# Mutating an antibody Fv against the RAP1 BRCT domain

The target is the BRCT domain of the DNA-binding protein RAP1 from Saccharomyces cerevisiae.

Target sequence: VSGPPLSNMKFYLNRDADAHDSLNDIDQLARLIRANGGEVLDSKPRESKENVFIVSPYNHTNLPTVTPTYIKACCQSNSLLNMENYLV

Starting design: VH: EVQLVQSGAEVKKPGESLKISCKGSGYTDTFMQIGWVRQMPGKGLEWMGYIYIGLGLTRYSEKFKVQVTISADKSISTAYLQWSSLKASDTAMYYCARPFSLDEDGRPEAVWGQGTLVTVSS VL: DIVMTQTPLSLSVTPGQPASISCRSSQSFLDSYAIPHLHWYLQKPGQSPQLLIYEASNRFSGVPDRFSGSGSGTDFTLKISRVEAEDVGVYYCMQTLRAPYTFGQGTKVEIK

Modelled complex:
């Protein structure tokens, strides 16, 4: 209700899954996440935790993963959307 | 070694409810996502959806979204597939699976349960 | 949803002869710039499916080297260089690029 839409959310941006062109997209996503109250993690999470997600168009891990589109959609709508249709 | 053990075969009548289970063991910290797959008699494999057991987050194939409920009890590492009112067309073999995943070392893992045969007939 | 289309749907093979199964996706996997999220499974009669090939071309542990996978983009192929009696069953391709995950229709392989 209060605060930016990604408050209390933590994201790991999976650089290993993307080509060089997507490196610019990753930096833009990181800025978008931080500007909207989210935290960008420096290291890959080792286990599932509430409010911790991998951001990637592809499922390279056993951990919950959402598409970059989820981040953009939440920020565009200024709300934390139901993530089930964005889970990879 | 990671295993998925499913509950036993079921014979039910139309209109009855049912909840079948899939228990994970073998102790990987990354054993998080369990999928459900339907195979109707003589037919191919159909992905129904999955659940992240520890979080309760689900993703359904649209076809199955209103037909079944996927849930979990994380305290016993168990996923469930549930019908509130069975139909004869629900007769099928149901598998739980981690069809493919990579561990932290990049090694492939694939685990399928043994299947639960559900027969719904008058 | 990503639709996976297998051809042929049925294949009758003389023992020792090669077999080839095609899987085509409705969406390209090339946007990944990397690893195709396309896997092949064998379901032997009366058994659960088992993984044969992961990420288009890698053999899973314990899978004989007569099985090989190839392809990229939308077109993927599973080949068996010499079919043996134990290879009988239904072969499925599966995409895990994005949920909802989907299987091909299956290819039944029989010995004639």
């Amino acid at each position: 209700v209060s605060g930016p839409p990604l408050s209390n959310m933590k994201f790991y941006l999976n650089r290993d899954a993307d080509a060089h062109d997507s490196l610019n997209d990753i930096d833009q996503l990181a800025r978008l996440i931080r500007a909207n109250g989210g935290e960008v993690l420096d290291s890959k999470p080792r286990e599932s935790k509430e409010n911790v997600f991998i951001v990637s168009p592809y499922n390279h891990t056993n951990l919950p993963t959402v598409t970059p589109t989820y981040i953009k959609a939440c920020c565009q709508s200024n709300s934390l959307l139901n993530m089930e249709n964005y889970l990879v | 070694e990671v295993q998925l053990v499913q509950s036993g075969a079921e014979v039910k009548k139309p209109g009855e409810s049912l909840k079948i289970s899939c228990k994970g063991s073998g102790y990987t910290d990354t054993f998080m996502q369990i999928g459900w797959v339907r195979q109707m008699p003589g037919k191919g494999l159909e992905w129904m959806g999955y659940i992240y057991i520890g979080l309760g987050l689900t993703r359904y194939s649209e076809k199955f979204k209103v037909q079944v409920t996927i849930s979990a009890d994380k305290s016993i590492s168990t996923a469930y597939l549930q019908w509130s009112s069975l139909k004869a067309s629900d007769t099928a073999m149901y598998y739980c699976a981690r069809p493919f995943s990579l561990d932290e070392d990049g090694r492939p893992e694939a685990v399928w349960g043994q299947g639960t045969l559900v027969t719904v007939s008058s | 949803d990503i639709v996976m289309t297998q051809t042929p749907l049925s294949l009758s093979v003389t023992p020792g002869q090669p077999a080839s199964i095609s899987c085509r996706s409705s969406q390209s996997f090339l946007d990944s710039y990397a690893i195709p999220h396309l896997h092949w499974y064998l379901q032997k009669p009366g058994q659960s499916p088992q993984l044969l090939i992961y990420e288009a071309s890698n053999r899973f542990s314990g899978v004989p080297d007569r099985f090989s996978g190839s392809g990229s983009g939308t077109d993927f192929t599973l080949k068996i260089s010499r079919v043996e009696a134990e290879d009988v069953g239904v072969y499925y391709c599966m995409q895990t690029l994005r949920a909802p995950y989907t299987f091909g229709q299956g290819t039944k392989v029989e010995i004639k």

Every structure and binding effect described here is a computational prediction, not a measurement.

## The light-chain loops and CDR-H2

What happens with H to Y at position L:37 and L to Y at position L:97?

The pair is computed to be unfavorable, so the starting design stays. (H: and L: mark the binder's heavy and light chains, each numbered sequentially; unprefixed residues are the target's.) Both original side chains rest against Y58, and L:H37 also meets H60. The mutant cannot be placed reliably on the target, so crowding by two bulky tyrosines is only a guess.

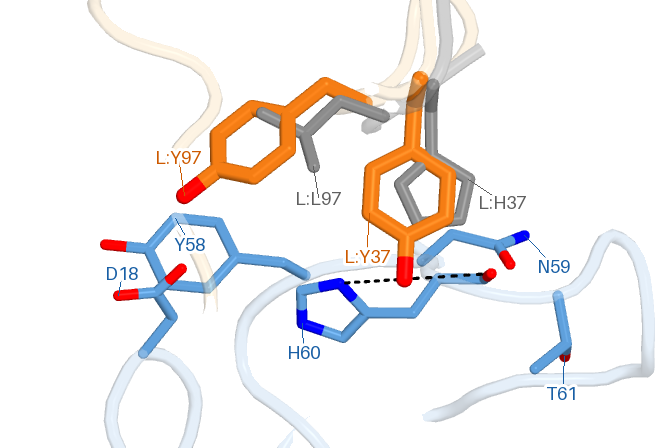
Tyrosines at L:37 and L:97 (orange) and the old side chains (gray, overlaid on the new pose) appear near target Y58, N59 and H60 (blue). These views use one predicted model apiece and draw its polar contacts as dashes; the text follows the consensus of the predictions, so the two can differ.

How does Y to W at position H:50 fare?

It is computed to be probably unfavorable and is dropped. H:Y50 hydrogen-bonds to the backbone of V88, whereas tryptophan only lies against that residue. H:Y52 gains a bond to V88, but L:Y101 loses its own, and H:R98 loses one to N62. The tyrosine hydroxyl may suit this spot better than a larger ring.

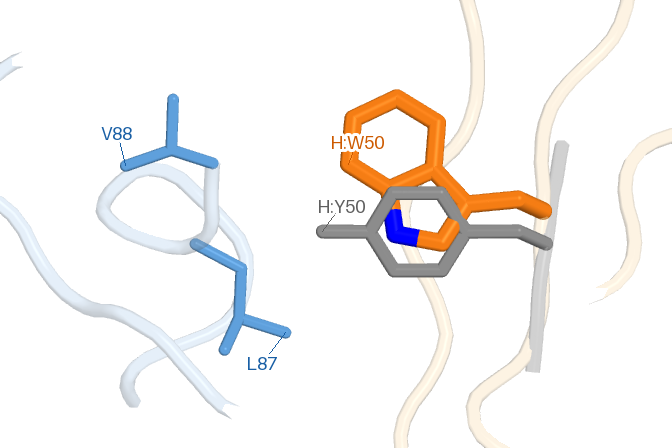
Y to W at position H:50, beside target L87 and V88.

What about E to T at position H:109, S to L at position L:32 and L to M at position L:97?

Together they are computed to be neutral and are not kept. Methionine preserves leucine's hydrophobic contact with Y58, L:32 moves from Y58 to H20, and H:109 gives up a marginal contact with N62.

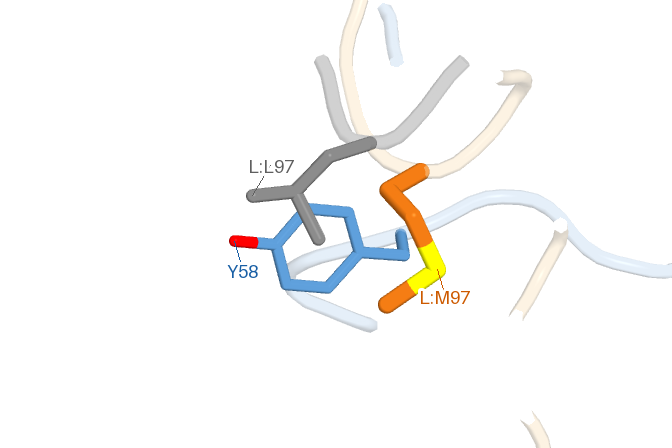
L to M at position L:97, beside target Y58.

What comes of L to S at position H:55 with S to V at position L:32?

This trial is computed to be unfavorable, leaving the starting design as the best design so far. Originally H:L55 sits against P64 and L:S32 against Y58. Serine offers less hydrophobic surface than leucine, and valine adds branching, but without a dependable model of the complex neither mutation can be blamed.

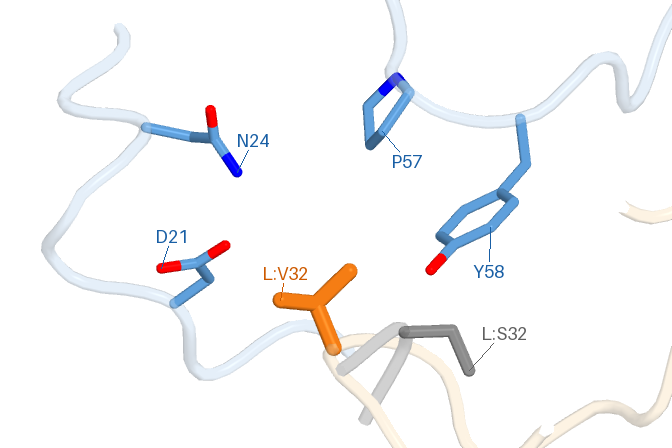
S to V at position L:32, near target D21, N24, P57 and Y58.

And Y to W at position H:52 with D to H at position L:31?

The pair is computed to be strongly favorable and gives the best design so far. Where H:Y52 meets only P64, tryptophan spreads over N62, L63 and P64. L:D31 only grazes Y58, while histidine lies against both Y58 and H20. Broader ring contact at two separate patches plausibly explains the gain, though the trial does not separate their shares.

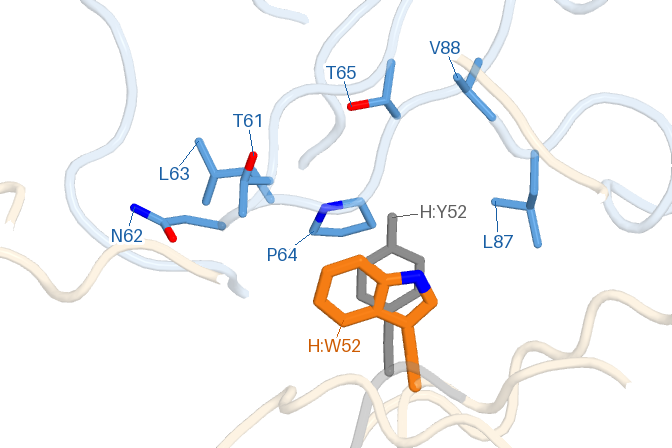
Y to W at position H:52, beside target N62, L63 and P64.

## CDR-H1 and the target loop around S48

What does F to H at position H:31 do?

The mutation is computed to be neutral and is set aside. Phenylalanine touches S48 and K49; histidine hydrogen-bonds to S48 and the E47 backbone and reaches L63. Elsewhere, H:R59 loses bonds to E84 and N85, and H:K65 loses a salt bridge to E84, which may offset these gains.

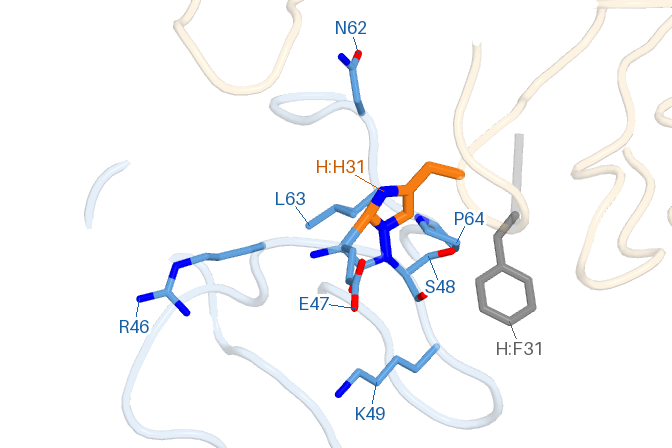
F to H at position H:31, near target E47, S48, K49 and L63.

How about F to Y at position H:31?

This too is computed to be neutral, so phenylalanine stays. Tyrosine exchanges the K49 contact for R46, E47 and L63 and hydrogen-bonds along the backbone from R46 to S48. H:R59 again loses bonds to E84 and N85, suggesting a similar trade between two parts of the interface.

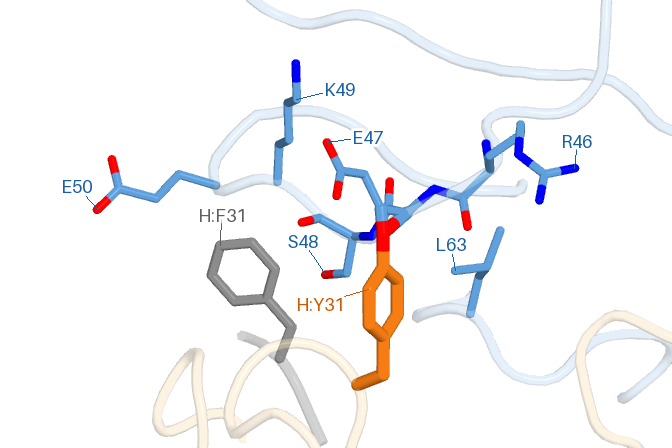
F to Y at position H:31, near target R46, E47, S48 and L63.

## The light chain around target Y58

What follows from L to D at position L:97?

The computed effect is neutral, and leucine is retained. Aspartate loses the packing against Y58 but keeps a backbone-to-backbone hydrogen bond with N59. That bond needs no particular side chain, which may explain the tolerance.

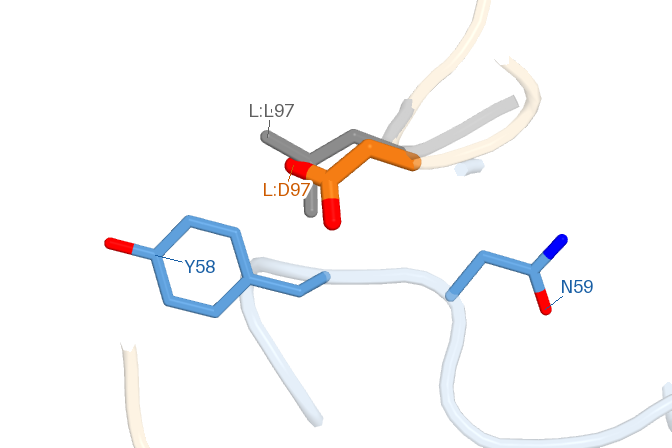
L to D at position L:97, beside target Y58 and N59.

Where does Y to K at position L:33 lead?

It is computed to be slightly favorable and joins the best design so far. Tyrosine contacts A17 and Y58, whereas lysine lies along D16 and A17. A positive charge near acidic D16 may help, although no salt bridge appears.

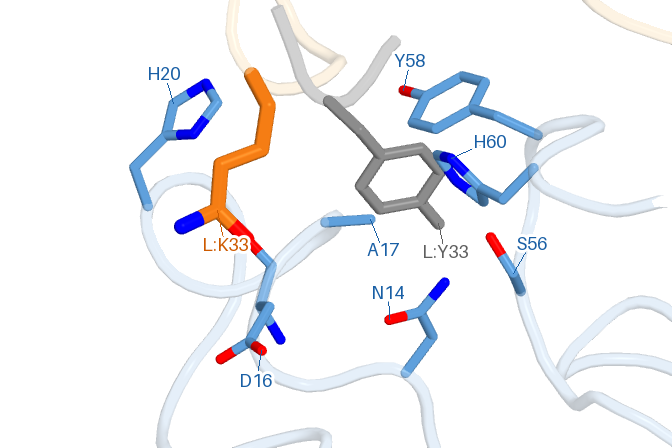
Y to K at position L:33, near target D16, A17 and Y58.

## The CDR3 loops and their neighbors

What is the effect of F to Y at position H:31, L to Q at position H:55 and P to Y at position H:99?

The combination is computed to be slightly favorable, and all three are carried forward. H:31 extends its contact from S48 to K49 and E50, and its backbone hydrogen-bonds to S48. H:55 trades packing against E50 and P64 for another bond to S48. H:99 has no consistent target contact before or after. Added hydrogen bonding may suit this polar loop, but no single mutation can take the credit.

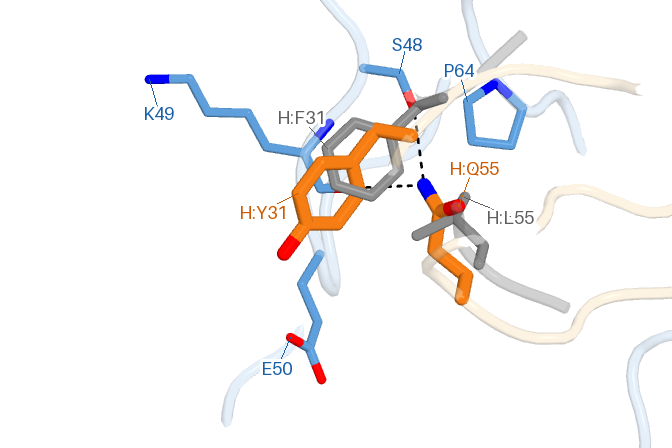
F to Y at position H:31 and L to Q at position H:55, near target S48, K49, E50 and P64.

How does the design respond to Y to I at position L:101?

Isoleucine is computed to be slightly unfavorable and is discarded. Tyrosine hydrogen-bonds to both N59 and the V88 backbone. Shorter and lacking a hydroxyl, isoleucine makes no lasting contact, so losing that bridge is the likely cost.

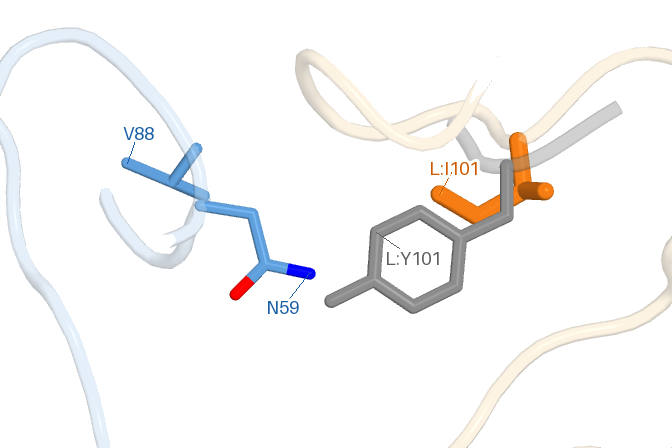
Y to I at position L:101, near target N59 and V88.

What about F to E at position H:100 with A to G at position L:34?

These mutations are computed to be neutral together, and neither is adopted. H:F100 rests on T61, while glutamate only brushes T61 and N62. L:34 has no regular target contact in either form. H:W52 picks up T61, perhaps compensating.

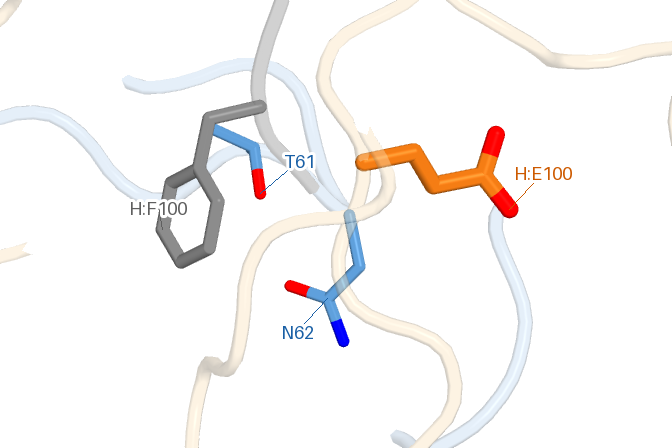
F to E at position H:100, near target T61 and N62, with the old binder overlaid on the new pose.

What results from W to F at position H:52, R to K at position H:107 and H to Q at position L:37?

The set is computed to be neutral, so the best design so far stands. Phenylalanine holds L63 and P64 but loses N62. Glutamine lacks histidine's bond to the N59 backbone, and neither residue at H:107 engages the target consistently. New bonds from H:Y31 and H:Q55 to the E50 backbone may balance the losses.

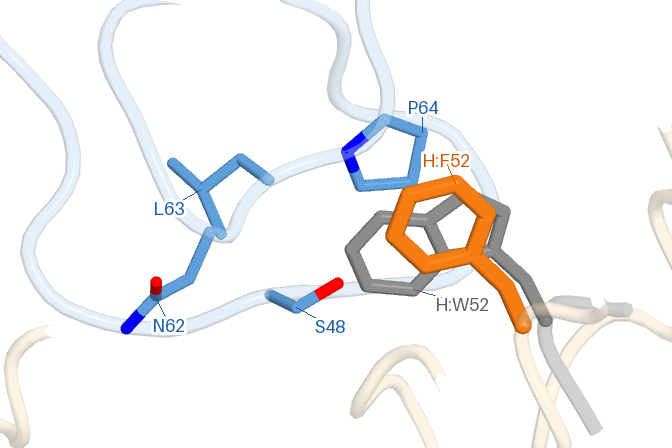
W to F at position H:52, near target N62, L63 and P64.

What happens with D to V at position H:103?

Valine is computed to be neutral and is not taken up. Aspartate scarcely reaches N62, and valine has no persistent target contact, so this side chain seems to contribute little to the interface.

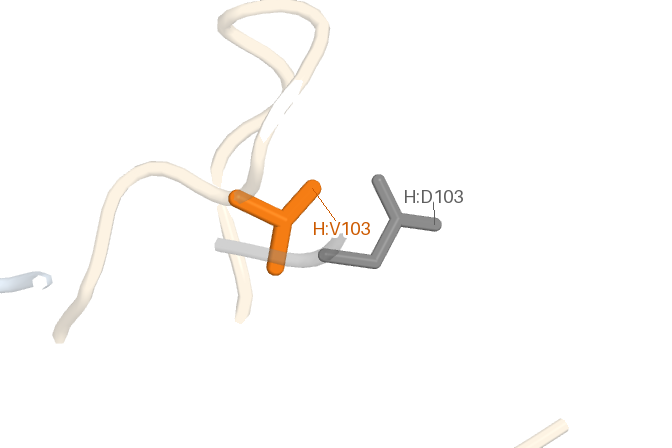
D to V at position H:103, with no target residue close enough to be drawn.

## The whole interface

The overall best design carries H:Y31, H:W52, H:Q55, H:Y99, L:H31 and L:K33. Relative to the start it is computed to be strongly favorable, with moderate confidence in the modelled interface.

Final design: VH: EVQLVQSGAEVKKPGESLKISCKGSGYTDTYMQIGWVRQMPGKGLEWMGYIWIGQGLTRYSEKFKVQVTISADKSISTAYLQWSSLKASDTAMYYCARYFSLDEDGRPEAVWGQGTLVTVSS VL: DIVMTQTPLSLSVTPGQPASISCRSSQSFLHSKAIPHLHWYLQKPGQSPQLLIYEASNRFSGVPDRFSGSGSGTDFTLKISRVEAEDVGVYYCMQTLRAPYTFGQGTKVEIK

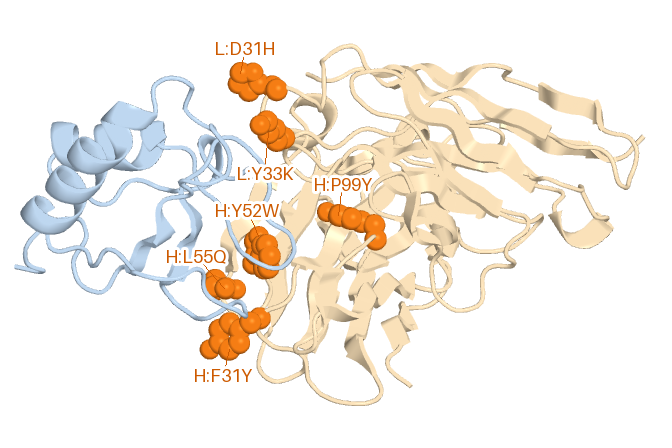
The final complex, with the target pale blue, the binder pale orange and the mutated side chains as orange spheres.

What does this target want from a binder?

The predictions favor an aromatic ring at H:52 over L63 and P64, together with histidine at L:31 against Y58. Tryptophan and histidine jointly bring the largest gain, though phenylalanine at H:52 is tolerated alongside other mutations. Smaller gains come from lysine at L:33 near D16, and from the combination of H:Y31, H:Q55 and H:Y99, the first two bonding to S48.

The predictions also favor keeping tyrosines at H:50 and L:101, which hydrogen-bond to the V88 backbone. Hydrophobic H:L57 on F53 and M83, and H:R59 along N85 and L87, support the modelled interface but are never mutated.

They weigh against isoleucine at L:101, probably against tryptophan at H:50, and against two pairings: tyrosines at L:37 and L:97, and serine at H:55 with valine at L:32. Extra hydrogen bonds at one patch need not improve predicted binding when others are lost elsewhere.